The target is Tubby C 2 from Eubacteriales: MNLYLKQDTEANPGLFTVYDTCGRVCYRLSGDAQTLGGKMYLYDSNGVEAARVTHMGLAGISRYTIVVAEKERARILQNLASLKTPFRIRGISWRLRGDMALRSFDVVDAEGRVVMSHGRCWESSGECFALEIAEAENAVLCICIAAVIDSSAQAGSAVALPV

The starting design is a helical minibinder of 75 residues: SQEEADEEFLREAIQVGQFYRRQMARFRRSRSRRGRAAYRFNRRFHDQFMRRLERVYRDASPERLRRLKRLLLAV

Co-folded model of the target and the binder:
């Protein structure tokens, strides 16, 4: 399953709309997960909430809690003092592999199988990220993981490590 | 469990706070423009970190806040 996260520069600056390979809208993100105590919501094409993400953190360290169908499925720990592993997946036996700074990375399961591949794509009006998701049942969780990481990229150098 | 997840987060948060304090100590008496900028940068992040820590934990977990402050001040 191939999806694209594209920045919506007019309606919700710093948020993404999720498109399929045919250019149809599959999901929309709303809210603000980058503000401490903020929430981000993922809505399907019918406007029904598919997931939510809440942000708790301190300066330089954050935790994002991902709830799908009213059940906590995963957490993402962001540590800006960690040069090697700035993001880590918790609460599920998945891990990140690749280059987080370049946004070229995979999510792998406990057996080392690829759950999702993530990379940048070019877009003239904003950020674009391409997702390849192995199993459609994981699409919502994978979109949330990508959105958390890619929203940090939208904050720009605000996620840069202190020296 | 939720308690385990919270302790994991706080353990890493302490390391981040201690990093800012070590950087502040490293550059505290620097006379160079670059060193003074590094001090101010780390002080700003440390102060934001401490304000948020107090806001989140002062009323909900005052014993945990005291423990965290003790660990941070040990640097």
């Amino acid at each position: 399953m191939n999806l694209y996260l594209k920045q919506d520069t007019e309606a919700n600056p710093g948020l993404f709309t999720v498109y399929d390979t045919c250019g149809r809208v599959c999901y929309r993100l709303s809210g603000d997960a980058q503000t401490l105590g903020g929430k981000m919501y993922l809505y399907d094409s019918n406007g029904v909430e598919a997931a939510r993400v809440t942000h708790m953190g301190l300066a330089g360290i954050s935790r994002y809690t991902i709830v799908v169908a009213e059940k906590e499925r995963a957490r993402i720990l962001q540590n800006l003092a960690s040069l090697k592993t700035p993001f880590r997946i918790r609460g599920i036996s998945w891990r990140l592999r690749g280059d987080m700074a370049l946004r070229s990375f995979d999510v792998v399961d406990a057996e080392g199988r690829v759950v999702m591949s993530h990379g940048r794509c070019w877009e003239s009006s904003g950020e674009c990220f391409a997702l390849e998701i192995a199993e459609a049942e994981n699409a919502v969780l994978c979109i949330c993981i990508a959105a958390v990481i890619d929203s940090s990229a939208q904050a720009g150098s605000a996620v840069a490590l202190p020296v | 469990s939720q308690e385990e997840a919270d302790e994991e987060f706080l353990r890493e948060a302490i390391q981040v706070g201690q990093f800012y304090r070590r950087q502040m100590a490293r550059f505290r008496r620097s006379r160079s423009r670059r060193g003074r900028a590094a001090y101010r940068f780390n002080r700003r992040f440390h102060d934001q970190f401490m304000r948020r820590l107090e806001r989140v934990y002062r009323d909900a977990s005052p014993e945990r806040l005291r423990r965290l402050k003790r660990l941070l001040l040990a640097v």

The site spans strands and loops of the target. It includes a largely nonpolar stretch from M56 to I61, the arginines R63, R75, R88 and R90, and a tail running from V159 to V163. The binder meets it with its first two helices. All structures and outcomes here are model predictions, so experiments might show something different. Each variant is made from, and compared with, the best design so far, called the incumbent.

Should you expect D6→Q, in the binder's first helix, to leave binding intact or change it?

Result: It changes predicted binding, much for the worse. D6 forms a salt bridge with target R63, and with glutamine there the binder has no reliable pose. Glutamine can form hydrogen bonds but is neutral, which suggests that the negative charge matters.

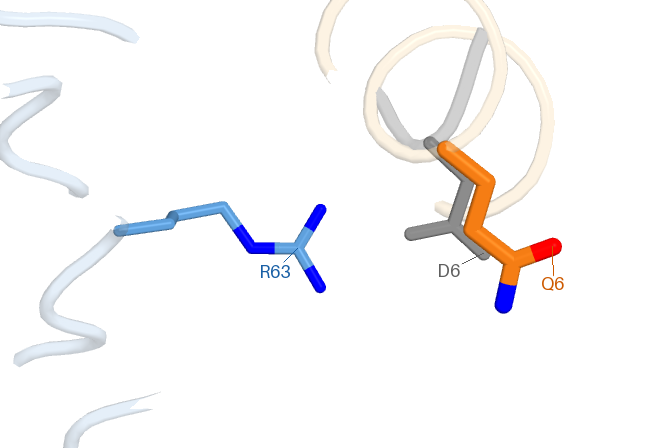
D6→Q beside target R63, overlaid on the incumbent's pose, with the old side chain gray, the new one orange and target residues blue. Throughout, dashed lines are the polar contacts of just the one model drawn; a bond that most other predictions lack is treated as absent in the text.

Is R52→T, in the second helix, harmful or helpful to the complex?

Result: Harmful, in the prediction. Binder R52 rests against target L36 and L58. Threonine branches close to the backbone and may fit this helical position poorly, but the variant's placement is too uncertain to confirm that.

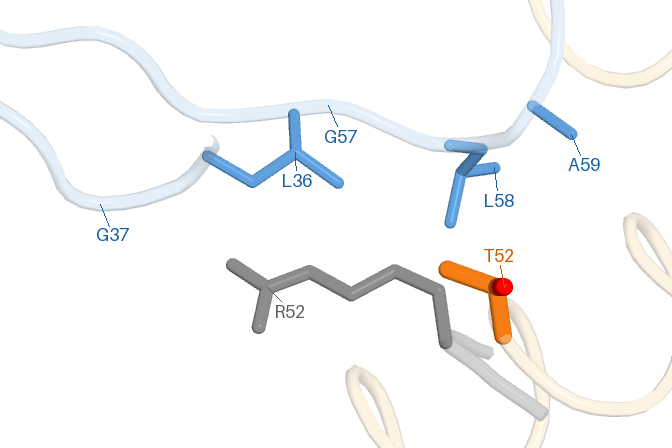
R52→T near target L36, L58 and A59.

What does F49→L + L53→A do to the interaction with the target?

Result: It greatly loosens the modelled interaction. In the incumbent's second helix, F49 covers target L58 and A59, and L53 also leans on L58. With both side chains smaller, no dependable pose emerges. Lost nonpolar packing is a likely cause, though this pair alone cannot show which edit is responsible.

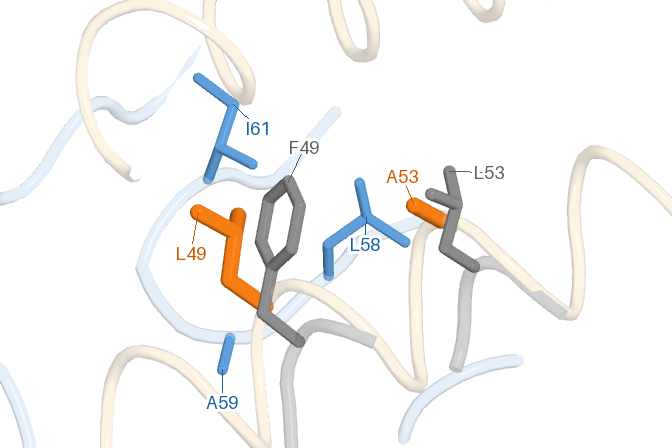
F49→L + L53→A, overlaid on the incumbent's pose, with target L58, A59 and I61.

Would F19→L, in the first helix, preserve binding or alter it?

Result: Predicted binding becomes far worse. Binder F19 lies against P162 in the target's tail, and the leucine variant cannot be placed with confidence. Aromatic rings stack well on proline, so leucine may be nonpolar enough yet lack the necessary flat face.

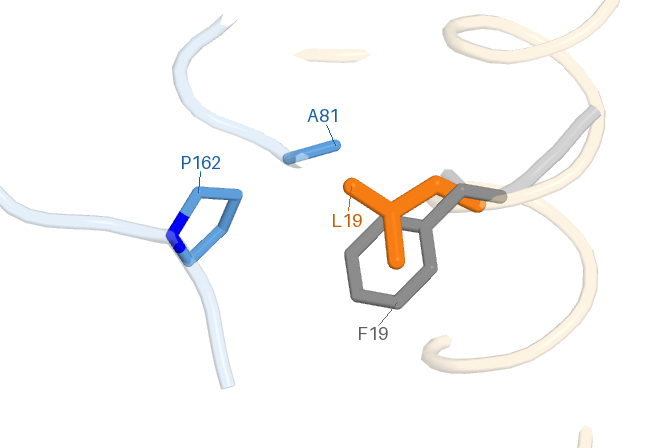
F19→L, overlaid on the incumbent's pose, with target A81 and P162.

Does F49→L on its own help or harm the complex?

Result: It harms the computed complex severely. Even with binder L53 retained, removing the ring that covers target L58 and A59 leaves no convincing pose. This edit is therefore enough to cause a large loss, and the effect of L53→A remains unknown.

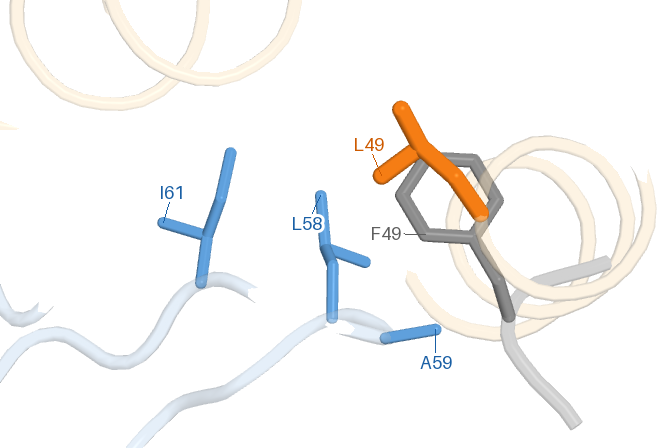
F49→L beside target L58, A59 and I61.

Can you say what A13→F + Y20→L, both in the first helix, does to the interaction?

Result: It is predicted to loosen it greatly. Binder A13 only grazes target L58 and I61, while Y20 hydrogen-bonds to the backbone of target A59. The variant has no settled placement. Phenylalanine may crowd a tight space, and leucine lacks a hydroxyl for the hydrogen bond; either or both could explain the loss.

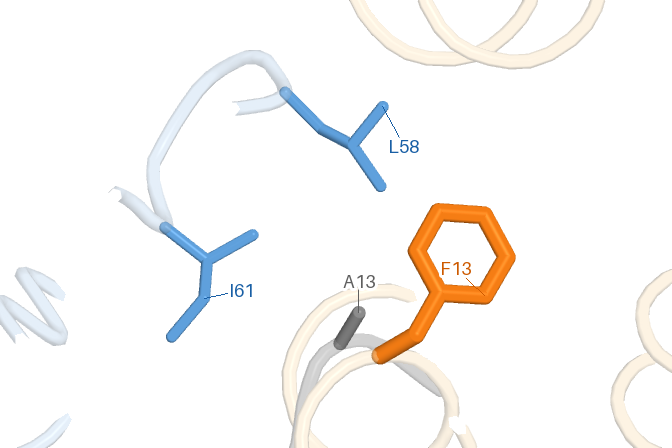
A13→F, overlaid on the incumbent's pose, with target L58 and I61.

Should you expect N42→Y, in the second helix, to leave binding as it is or change it?

Result: It changes predicted binding, much for the better, and this variant becomes the incumbent. Asparagine hardly reaches target P162, whereas tyrosine lies against it and hydrogen-bonds to its backbone. Nearby, binder F41 gains contact with target L161, and binder F45 with target L80. The longer, aromatic side chain seems to secure the tail and help its neighbours engage.

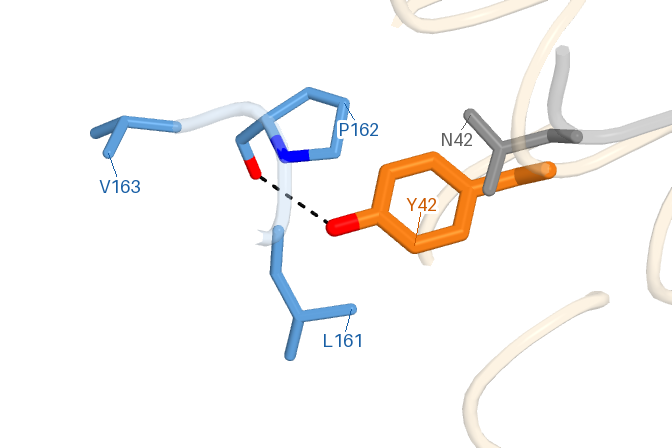
N42→Y with target L161, P162 and V163.

Is F9→E, in the first helix, helpful or harmful?

Result: Very harmful to the modelled complex. Binder F9 nestles among target M56, G57, L58, I61, S62 and R63, and glutamate yields no trustworthy pose. Although R63 offers a positive charge, burying a carboxylate in this mostly nonpolar patch probably costs more than any attraction returns.

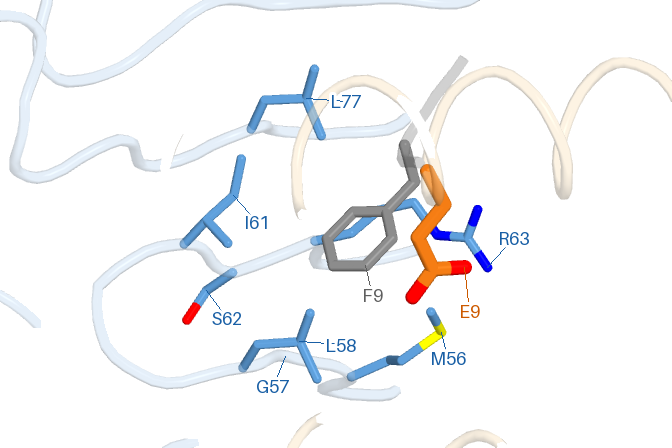
F9→E, overlaid on the incumbent's pose, among target M56, L58, I61 and R63.

What happens to the interaction with R26→V, farther along the first helix?

Result: The predicted interaction loosens. Binder R26 hydrogen-bonds to the backbone of target V163, while the short, nonpolar valine makes no lasting contact. Binder F45 also loses target L80, although binder E8 gains target L77. Holding the tip of the tail appears to take a long hydrogen-bond donor.

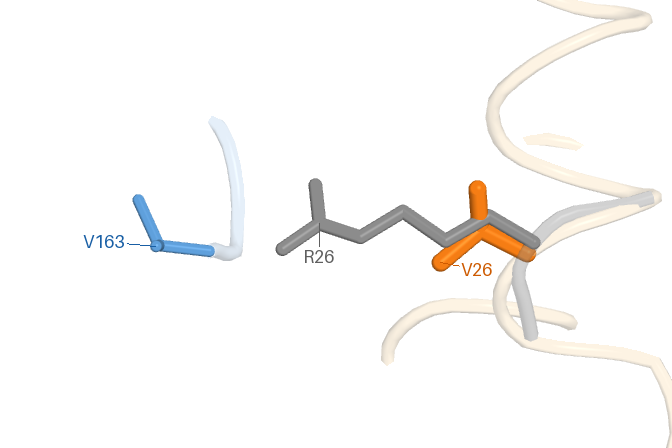
R26→V near target V163.

Will E12→W, in the first helix, leave binding intact or shift it?

Result: It shifts computed binding sharply for the worse. Binder E12 touches target I61 and L77, hydrogen-bonds to N79 and forms a salt bridge with R88. With tryptophan, the binder's position becomes uncertain. The bulky, neutral ring cannot replace the salt bridge and may not fit the space.

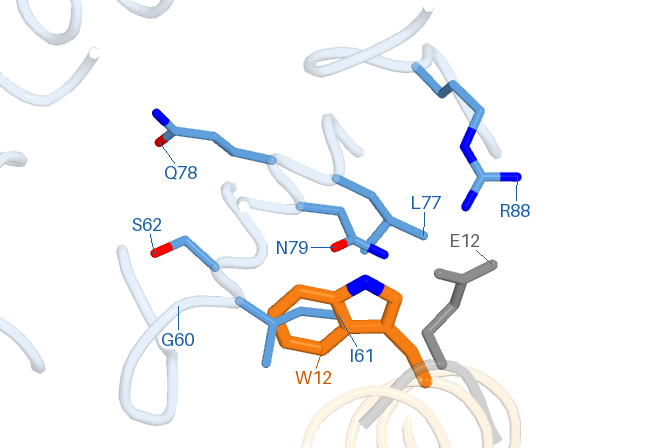
E12→W, overlaid on the incumbent's pose, with target I61, L77, N79 and R88.

Is E8→K, one helical turn earlier, harmful or helpful to the complex?

Result: Strongly harmful, by prediction. Binder E8 forms salt bridges with target R75 and R90, and the lysine variant finds no clear pose. Reversing the charge plausibly turns attraction to these arginines into repulsion.

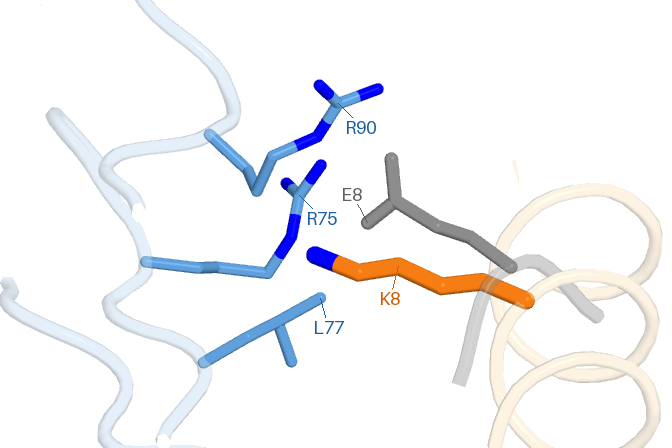
E8→K, overlaid on the incumbent's pose, with target R75, L77 and R90.

What would you say D6→W does to the interaction?

Result: It loosens the modelled interaction greatly. Tryptophan cannot make the aspartate's salt bridge to target R63, and no reliable arrangement results. Since a polar amide and a large aromatic both fare badly here, the missing charge is the simplest shared explanation.

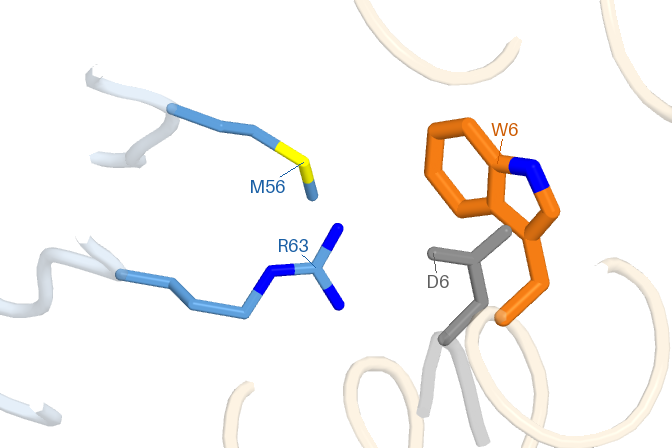
D6→W, overlaid on the incumbent's pose, with target M56 and R63.

Should you expect R52→D to leave binding intact or change it?

Result: Predicted binding becomes far better, and the edit joins N42→Y in the incumbent. Aspartate keeps the contact that arginine makes with target L58 and adds a hydrogen bond to the backbone of A59. Binder Q48 now meets target A59 too, and binder E8 touches target L77. A short carboxylate is well suited to accepting a backbone hydrogen bond. Given the threonine result, that geometry seems more important than simply removing arginine.

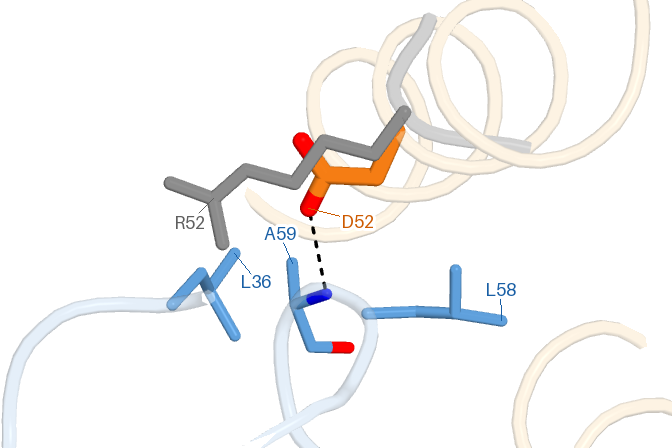
R52→D with target L36, L58 and A59.

Does F9→V + A13→G harm or help the complex?

Result: It does the predicted complex great harm. At binder position 9, valine still touches target G57, L58 and R63 but loses the ring's contacts with M56 and I61. Glycine at 13 brushes only I61, where alanine also brushes L58. The salt bridges from binder D6 and E8 to target R63 and R90 disappear as well. A poorly filled patch or a more flexible helix could be responsible, and this variant cannot separate them.

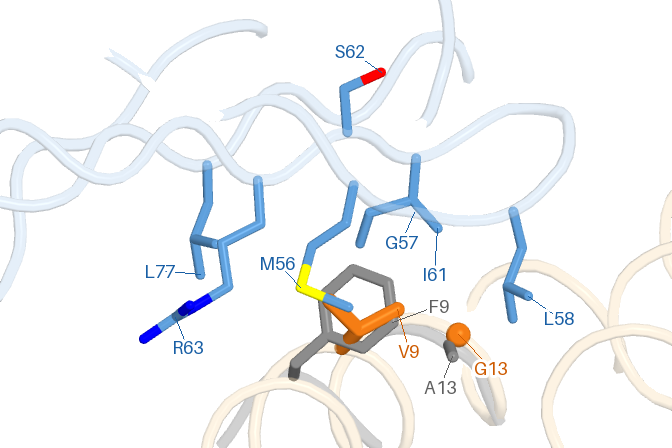
F9→V + A13→G among target M56, G57, L58, I61 and R63.

What does L53→G + L72→V do to the interaction with the target?

Result: It tightens the computed interaction, and both edits are carried forward. Glycine at binder position 53 gives up most of leucine's contact with target L58. Position 72, in the third helix, has no persistent target contact before or after. Binder F9 gains target L77 and binder F49 gains target I61, while binder E8 keeps only its salt bridge to target R90. The rings may settle more favorably, but the contacts do not clearly explain the gain, and neither edit can be credited alone.

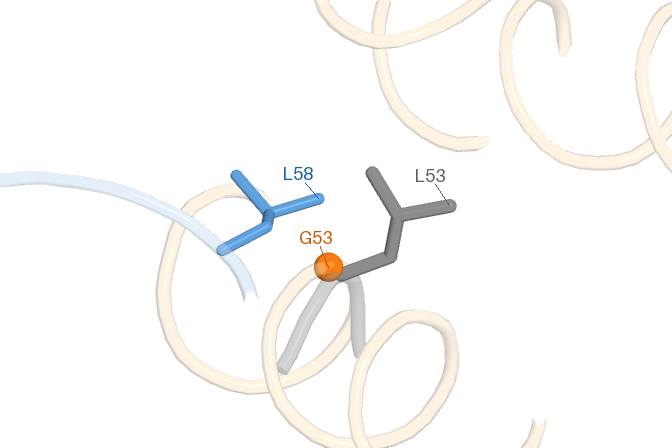
L53→G beside target L58.

Would you expect E8→I to maintain binding or change it?

Result: It changes predicted binding for the worse. Isoleucine merely skims target R90, with which glutamate forms a salt bridge. Binder R26 and F45 also lose their holds on target V163 and L80, though binder Y42 gains target L161. Together with the lysine result, this points to a preference for negative charge at position 8.

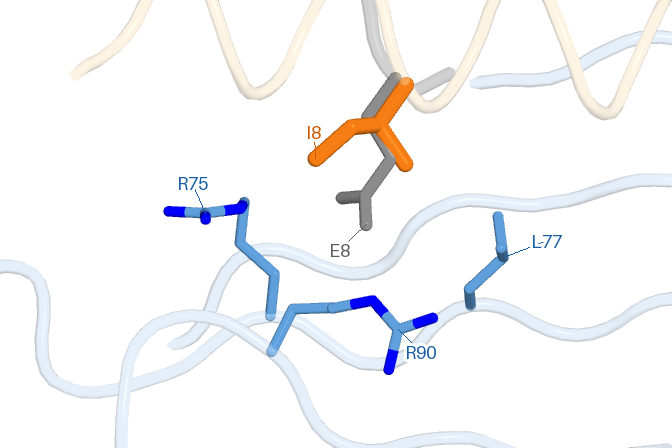
E8→I with target R75, L77 and R90.

Is F41→Q, in the second helix, harmful or helpful to the complex?

Result: Neither; the prediction is roughly neutral, and the incumbent stays. Binder F41 touches target V159, L161 and P162, whereas glutamine retains only P162. Binder Y42 and F45 pick up target L161, while binder F19 loses it and F45 leaves target L80. Neighbouring rings may compensate for the missing one.

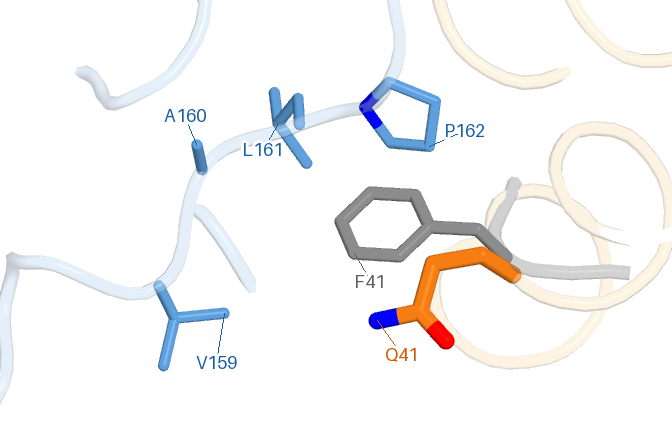
F41→Q along target V159, A160, L161 and P162.

The best design overall carries N42→Y + R52→D + L53→G + L72→V. It ranks far above the start and has a confidently predicted interface.

Its sequence is: SQEEADEEFLREAIQVGQFYRRQMARFRRSRSRRGRAAYRFYRRFHDQFMRDGERVYRDASPERLRRLKRLVLAV

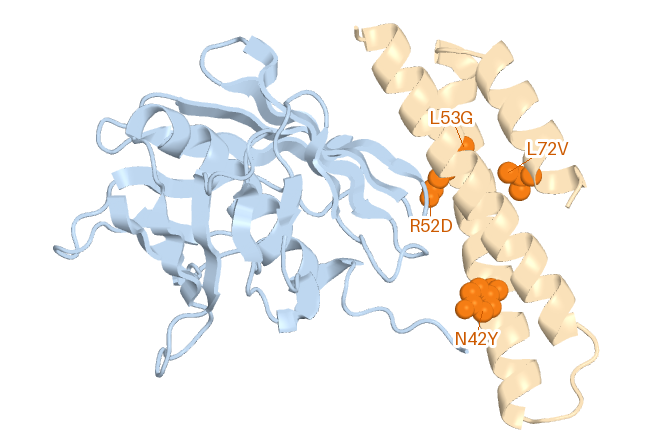
The whole final complex, with the target pale blue, the binder pale orange and the side chains that differ from the start as orange spheres.

For this target, the predictions favor a first helix that presents acidic side chains to the arginines: binder D6 to target R63, E8 to R90, and E12 to R88 and neighbouring N79. They also favor aromatic rings over the target's M56 to I61 stretch, supplied by binder F9 and F49. At the edge of that patch, binder D52 hydrogen-bonds to the backbone of target A59. Binder Y20 does so too, although no variant isolates its contribution.

Along the target's tail, the favored binder residues are an aromatic F19, a tyrosine at 42 that both covers and hydrogen-bonds to target P162, and a long donor at 26 that reaches target V163. Binder position 41 tolerates glutamine, and position 53 can do without a large side chain, at least alongside L72→V.

The predictions argue against neutralizing or reversing the binder's charges at 6, 8 and 12, putting glutamate at 9, trading the rings at 19 or 49 for leucine, and placing valine at 26 or threonine at 52. Both paired edits that replace A13 also fare badly, so alanine is the cautious choice there.